Side-chain substitutions in a minibinder against a Uma2 family endonuclease

The target was a Uma2 family endonuclease from Nocardia.

Target sequence: MGVQAPQMSTGEFEELAGAADRIAEGLRLEFIEGKLSAKPLPDGNHGCIIAWLIRLCLRHRPELWLSASQGLVVGDDRTGRVRPDGVLADAEAFVGQGEWANADSVLMVVEVTSPEEDNDRTHRTGKVRIYATTGISVYLFIDRESREVTVYSGLRAGHYQQVATTSFGAEVALPSPVELALDTGSLEQWVR

Starting binder sequence: MSDEELLNEFIDEILEEMSSSPPKKKRLKKILEESLFYRFLHNEKFAKEFRKLLRDFRRRKRR

All structures and binding effects described here were computed rather than measured, and they may be mistaken.

The first variant combined Met18Lys and Phe50Leu. Met18, in a binder loop, lay against target Glu15 and Leu16, while Phe50, in helix 3, touched target Leu27. With both in place, the target was predicted to be engaged far worse than by the starting design, which remained the incumbent. No reliable binding arrangement emerged. Loss of nonpolar contact was a plausible cause, though neither substitution could be singled out.

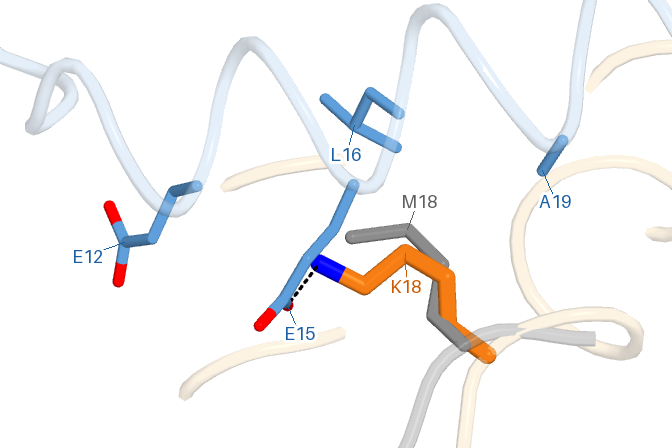
Met18Lys near target Glu12, Glu15, Leu16 and Ala19, with the old side chain gray, the new one orange and target residues blue. The close-ups each come from a single predicted structure, whose polar contacts are dashed; some don't hold up in repeat predictions, and the text doesn't count them.

Phe46Met replaced a ring in helix 3 that rested on target Leu41. Introduced into this binder, it was a predicted improvement for binding, and the variant became the incumbent. The methionine reached target Pro40 and Glu117, perhaps because a flexible chain suited these loops better than a rigid ring. Elsewhere, binder Lys24 gained a salt bridge to target Glu12, while binder Phe50 left target Leu27.

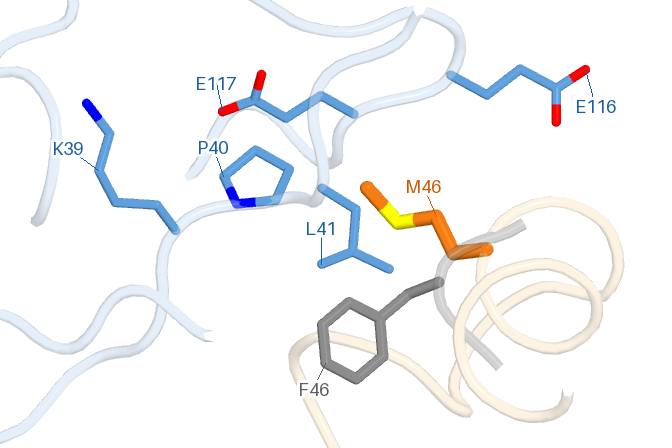
Phe46Met with target Lys39, Pro40, Leu41, Glu116 and Glu117.

Ile31Trp enlarged a helix 2 residue nestled among target Gln7, Met8 and Leu36. Once it was introduced, the modelled interaction weakened greatly, and the incumbent stood. The tryptophan hydrogen-bonded to the backbone of target Pro6 but no longer touched target Leu36. Binder Lys24 lost its salt bridge, and binder Arg27 its hydrogen bond to the backbone of target Gln7. The bulky ring apparently disturbed more than it contributed.

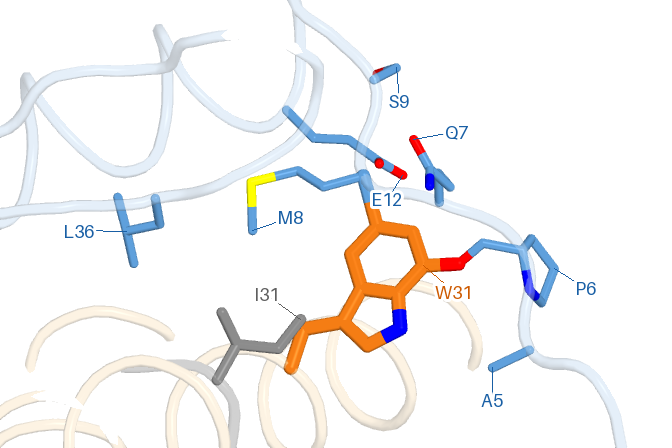
Ile31Trp with target Pro6, Gln7, Met8, Glu12 and Leu36.

Met18Lys was next paired with Arg39Ile. Binder Met18 lay on target Glu15 and Leu16, and Arg39, in helix 2, touched target Pro40 and hydrogen-bonded to the backbone of target Ala38. The pair was flagged in the prediction as probably far looser than the incumbent and was dropped. Lysine kept only the Glu15 contact, isoleucine merely grazed Ala38, and binder Ser19 lost its hydrogen bonds to target Glu15. Either change could have been responsible, since lysine is a poor partner for leucine and an isoleucine side chain cannot donate a hydrogen bond.

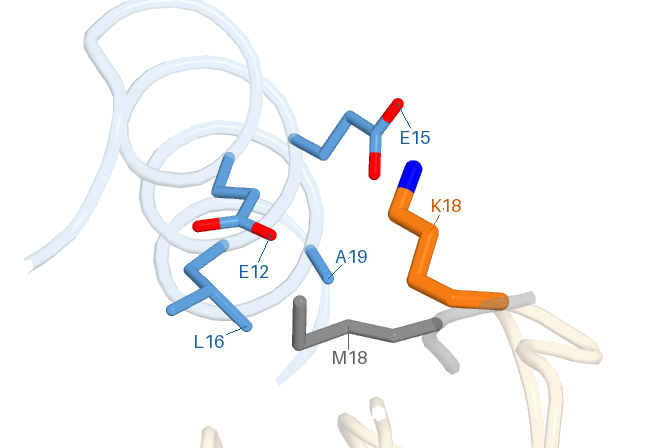
Met18Lys with target Glu12, Glu15, Leu16 and Ala19.

Ser35Val altered a helix 2 serine that touched Leu36 in a target strand and hydrogen-bonded to its backbone. What it did to predicted binding was strengthen it, and it was carried forward. Valine gave up the hydrogen bond but lay against both Leu36 and Ser37 of the target, suggesting that covering this strand was worth more than the polar link.

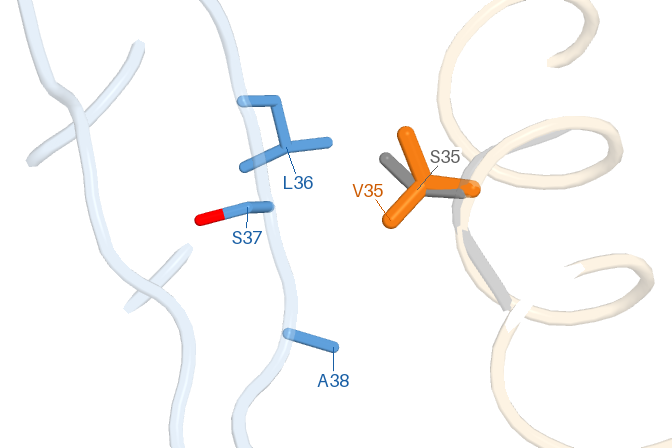
Ser35Val with target Leu36, Ser37 and Ala38.

Asn8Glu changed a helix 1 residue that had no lasting contact with the target. Its computed effect on binding was about neutral, and the incumbent kept its asparagine. The glutamate also found no partner, which probably explained why the added charge mattered so little.

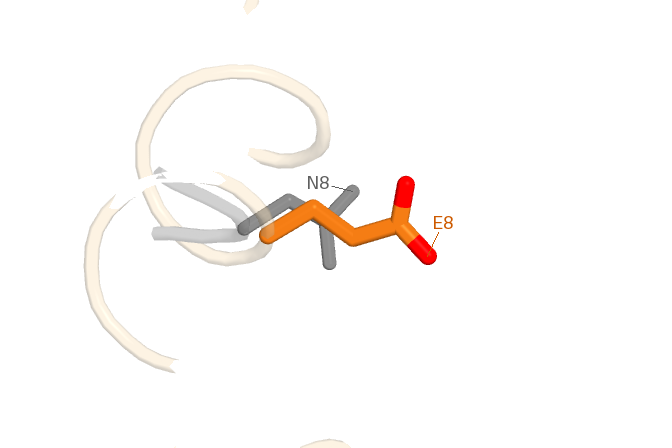
Asn8Glu, with no target residue near enough to be drawn.

Ser19Asn replaced a binder loop residue that hydrogen-bonded to target Glu15 through both backbone and side chain. With asparagine in place, predicted engagement of the target was far worse than for the incumbent, and the serine stayed. The asparagine held no steady contact, the binder shifted, and its Lys24 lost the salt bridge to target Glu12. Serine's short hydroxyl group may have cradled the carboxylate in a way that a longer amide could not.

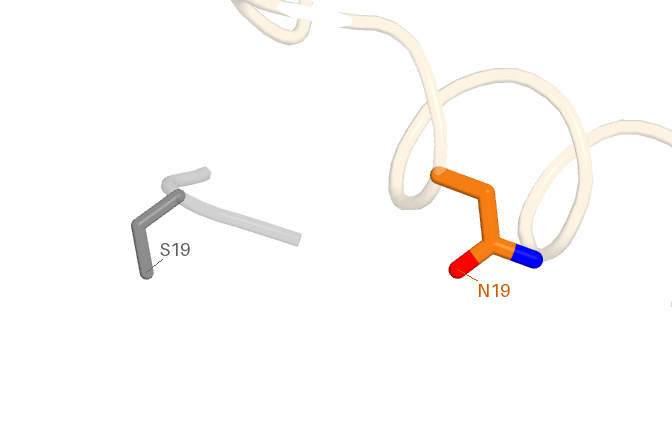
Ser19Asn, with the earlier binder superposed on the variant's pose and no target residue near enough to be drawn.

Glu13Leu and Glu17Met came together in helix 1. Both glutamates touched target Ile23, and binder Glu17 also met target Ala19 and formed a salt bridge with target Arg22. In this binder the pair was a large setback for predicted binding and was discarded. The variant could not be placed on the target with confidence. Removing the charge partner of Arg22 was a possible cause, although the substitutions were not tested separately.

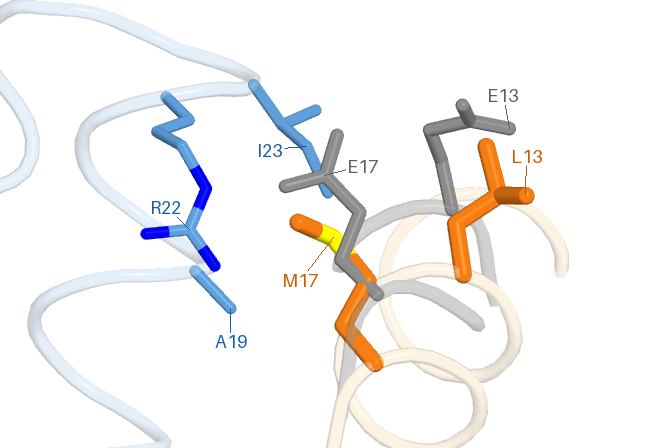
Glu17Met and Glu13Leu with target Ala19, Arg22 and Ile23.

Phe10Met was combined with Arg60Lys. Phe10, in helix 1, covered target Ile23, Ala24 and Leu27, while Arg60, in helix 3, only brushed Ile23. Once both were introduced, the modelled interaction strengthened, giving a new incumbent. Methionine retained only the Ala24 contact, but lysine formed a salt bridge with target Glu25. That pairing may have outweighed the losses, which included the salt bridge from binder Arg27 to target Glu12, but neither substitution could take sole credit.

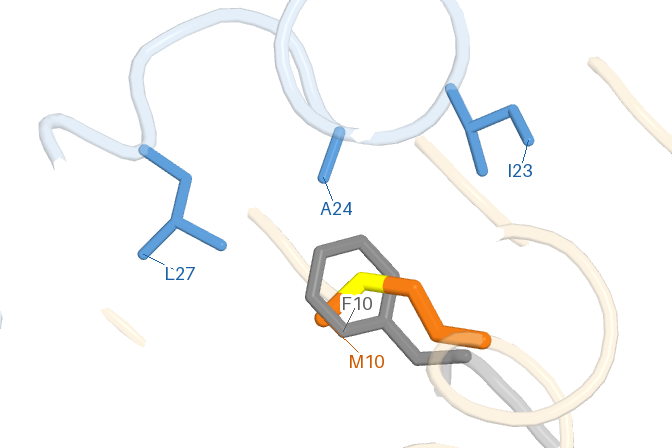
Phe10Met with target Ile23, Ala24 and Leu27.

The next variant carried Leu36Ile, Lys45Tyr and Leu53Ile. The binder's Leu36, in helix 2, touched target Leu27; in helix 3, Lys45 lay against target Glu116, and Leu53 against target Gly26, Leu27 and Leu41. The prediction marked this variant as probably tighter than the incumbent, which it replaced. Ile36 hardly reached Leu27, but Tyr45 added target Pro115, Ile53 added target Ala24, and binder Phe40 settled on Leu27. Aromatic rings often sit well against proline, so broader nonpolar contact was a reasonable explanation for the joint gain.

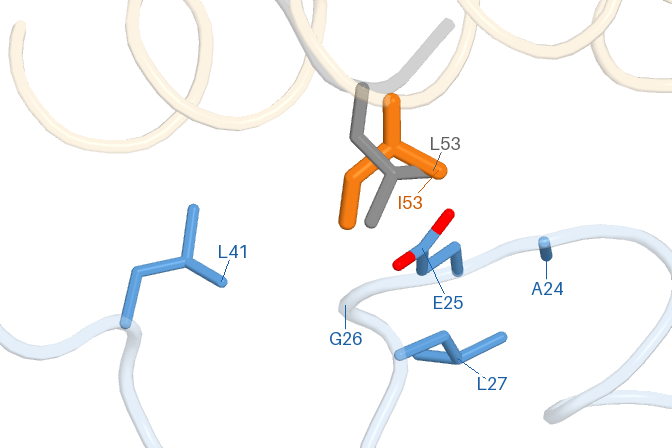
Leu53Ile with target Ala24, Glu25, Gly26, Leu27 and Leu41.

Tyr45Val, Glu49Ser and Asp56Lys all fell in helix 3. The tyrosine rested on target Pro115 and Glu116, the glutamate skimmed target Leu41, and the aspartate sat near the like charge of target Glu25. What the set did to computed binding was weaken it, and it was not kept. Valine lost Pro115, although serine hydrogen-bonded to the Leu41 backbone and lysine lay against Glu25. Losing the ring, along with some helix 1 contacts, may have cost more than relief of the repulsion returned.

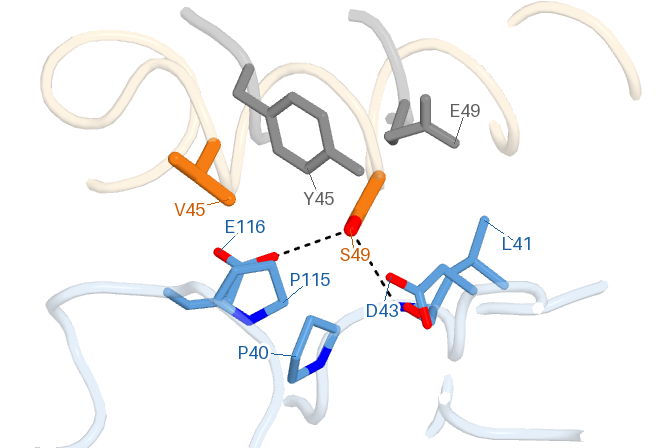
Tyr45Val and Glu49Ser with target Pro40, Leu41, Asp43, Pro115 and Glu116.

Leu28Ile and Lys52Thr accompanied the reversion Ile36Leu. In helix 2, Leu28 touched target Met8 and Ile36 lightly met target Leu27; Lys52, in helix 3, had no stable partner. Their combined effect on predicted binding was negative, and the incumbent held. The restored leucine regained fuller contact with Leu27, and the threonine stayed free. Binder Ile28 turned from Met8 to target Glu12 and Leu16, while binder Arg39 lost target Lys39 and Pro40, hinting at a less favorable seating of helix 2.

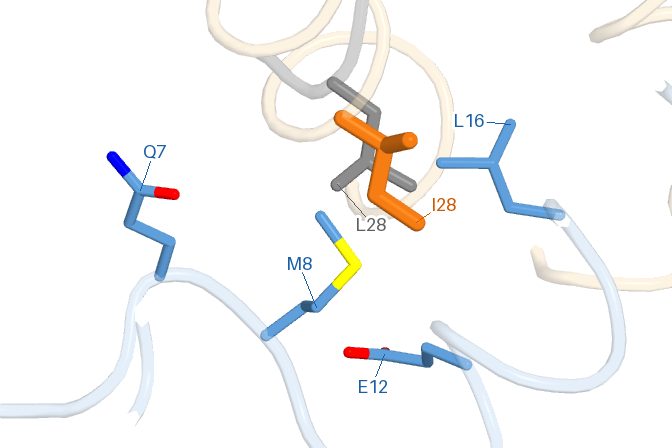
Leu28Ile with target Gln7, Met8, Glu12 and Leu16.

Ser19Asn then recurred on the newer incumbent, whose serine still hydrogen-bonded to target Glu15. With it in place, the target was expected to be engaged far worse, and the variant was set aside. The asparagine again lacked a steady partner, and the binder adopted a different pose. The repetition suggested that this serine helped to position the whole binder.

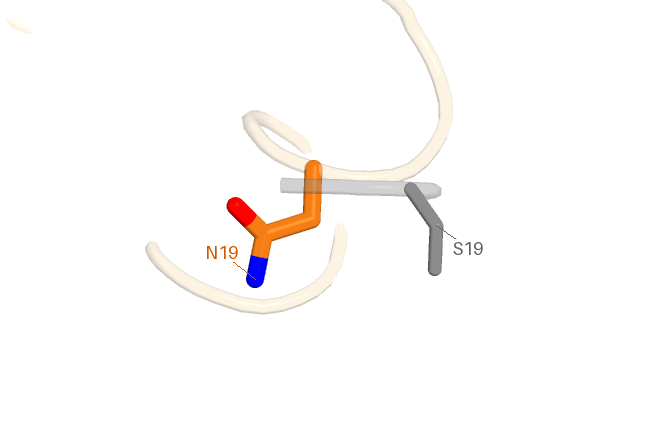
Ser19Asn, with the earlier binder overlaid on the variant's pose and no target residue within drawing distance.

Met18Leu was joined with Asp56Lys. The loop methionine now spanned target Glu12, Glu15 and Leu16, and the helix 3 aspartate remained near target Glu25. Introduced together, they were a severe setback for modelled binding and were not retained. No dependable pose was found, so contacts could not explain the result. Branched leucine may have lacked methionine's reach, but the lysine could also have contributed.

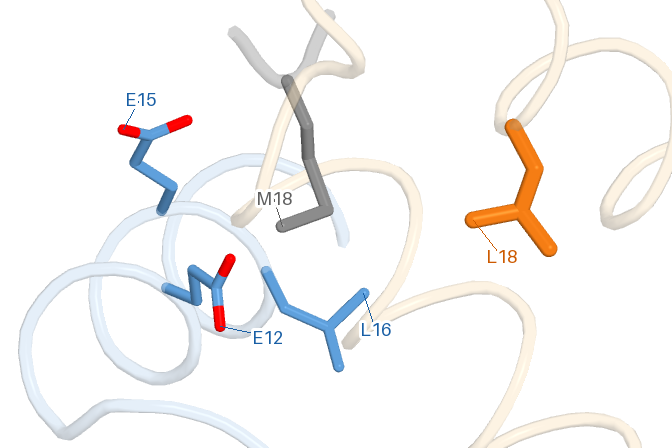
Met18Leu with target Glu12, Glu15 and Leu16, the variant being superposed on the earlier design's pose.

Ile14Val shortened a helix 1 side chain lying against Ala19, Ala20 and Ile23 of a target helix. Once it was introduced, the predicted interaction persisted essentially unaltered, and the incumbent kept isoleucine. Valine touched the same residues, so the extra methyl group appeared dispensable.

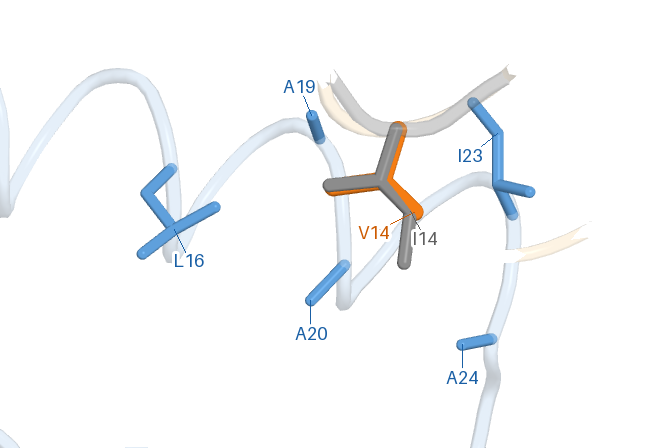
Ile14Val with target Leu16, Ala19, Ala20, Ile23 and Ala24.

Glu49Ser, on its own, replaced the helix 3 glutamate that skimmed target Leu41. Its effect on computed binding was negative, and the glutamate stayed. Serine again hydrogen-bonded to the Leu41 backbone, but binder Phe40 lost contact with that leucine, possibly an unfavorable trade. This substitution might therefore have accounted for some of the earlier decline seen alongside Tyr45Val and Asp56Lys.

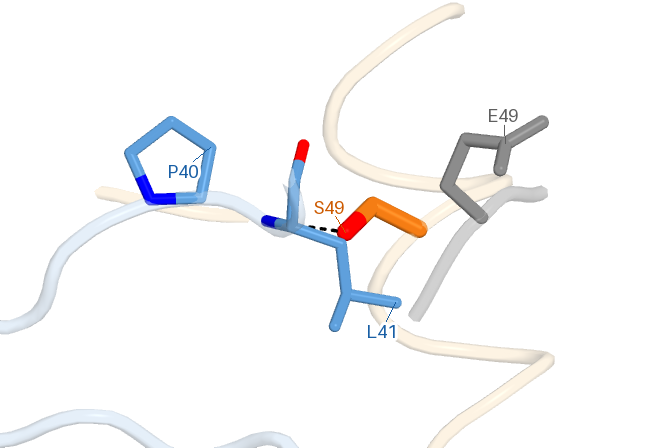
Glu49Ser with target Pro40 and Leu41.

The best design overall carried Phe10Met, Ser35Val, Leu36Ile, Lys45Tyr, Phe46Met, Leu53Ile and Arg60Lys. It was predicted to bind far better than the starting design, and its interface was modelled with confidence.

Final binder sequence: MSDEELLNEMIDEILEEMSSSPPKKKRLKKILEEVIFYRFLHNEYMAKEFRKILRDFRRKKRR

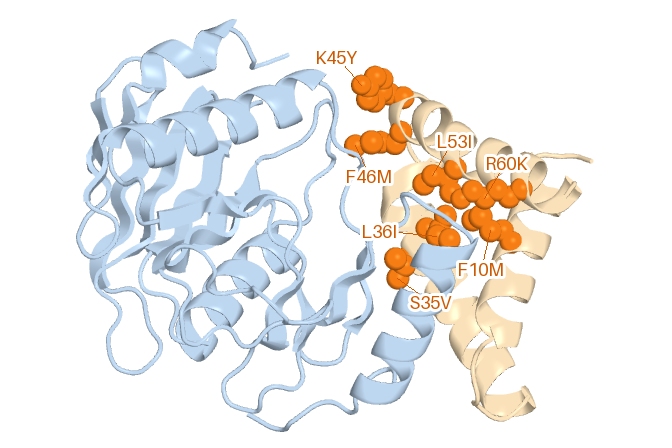
The final complex, with the target pale blue, the binder pale orange and side chains that differ from the start shown as orange spheres.

Along the target helix, the predictions favored a binder with serine at position 19 to hydrogen-bond with target Glu15, and methionine beside it at 18, although that methionine was never changed alone. Either isoleucine or valine served at binder position 14, and glutamate at 17 supplied a partner for target Arg22. Against the target's strands and adjoining loops, they favored isoleucine over tryptophan at binder position 31 and valine over serine at 35, with arginine at 39 bonding to the target backbone. In helix 3 they favored flexible methionine at 46 and, within combined changes, tyrosine at 45 against target Pro115, isoleucine at 53 against target Leu27 and Leu41, and lysine at 60 near target Glu25.

The predictions disfavored asparagine at binder position 19, serine at 49, and making positions 13 and 17 nonpolar together. A new hydrogen bond to the target backbone was no assurance of progress: at positions 31 and 49 it came with lost contacts elsewhere and weaker predicted binding.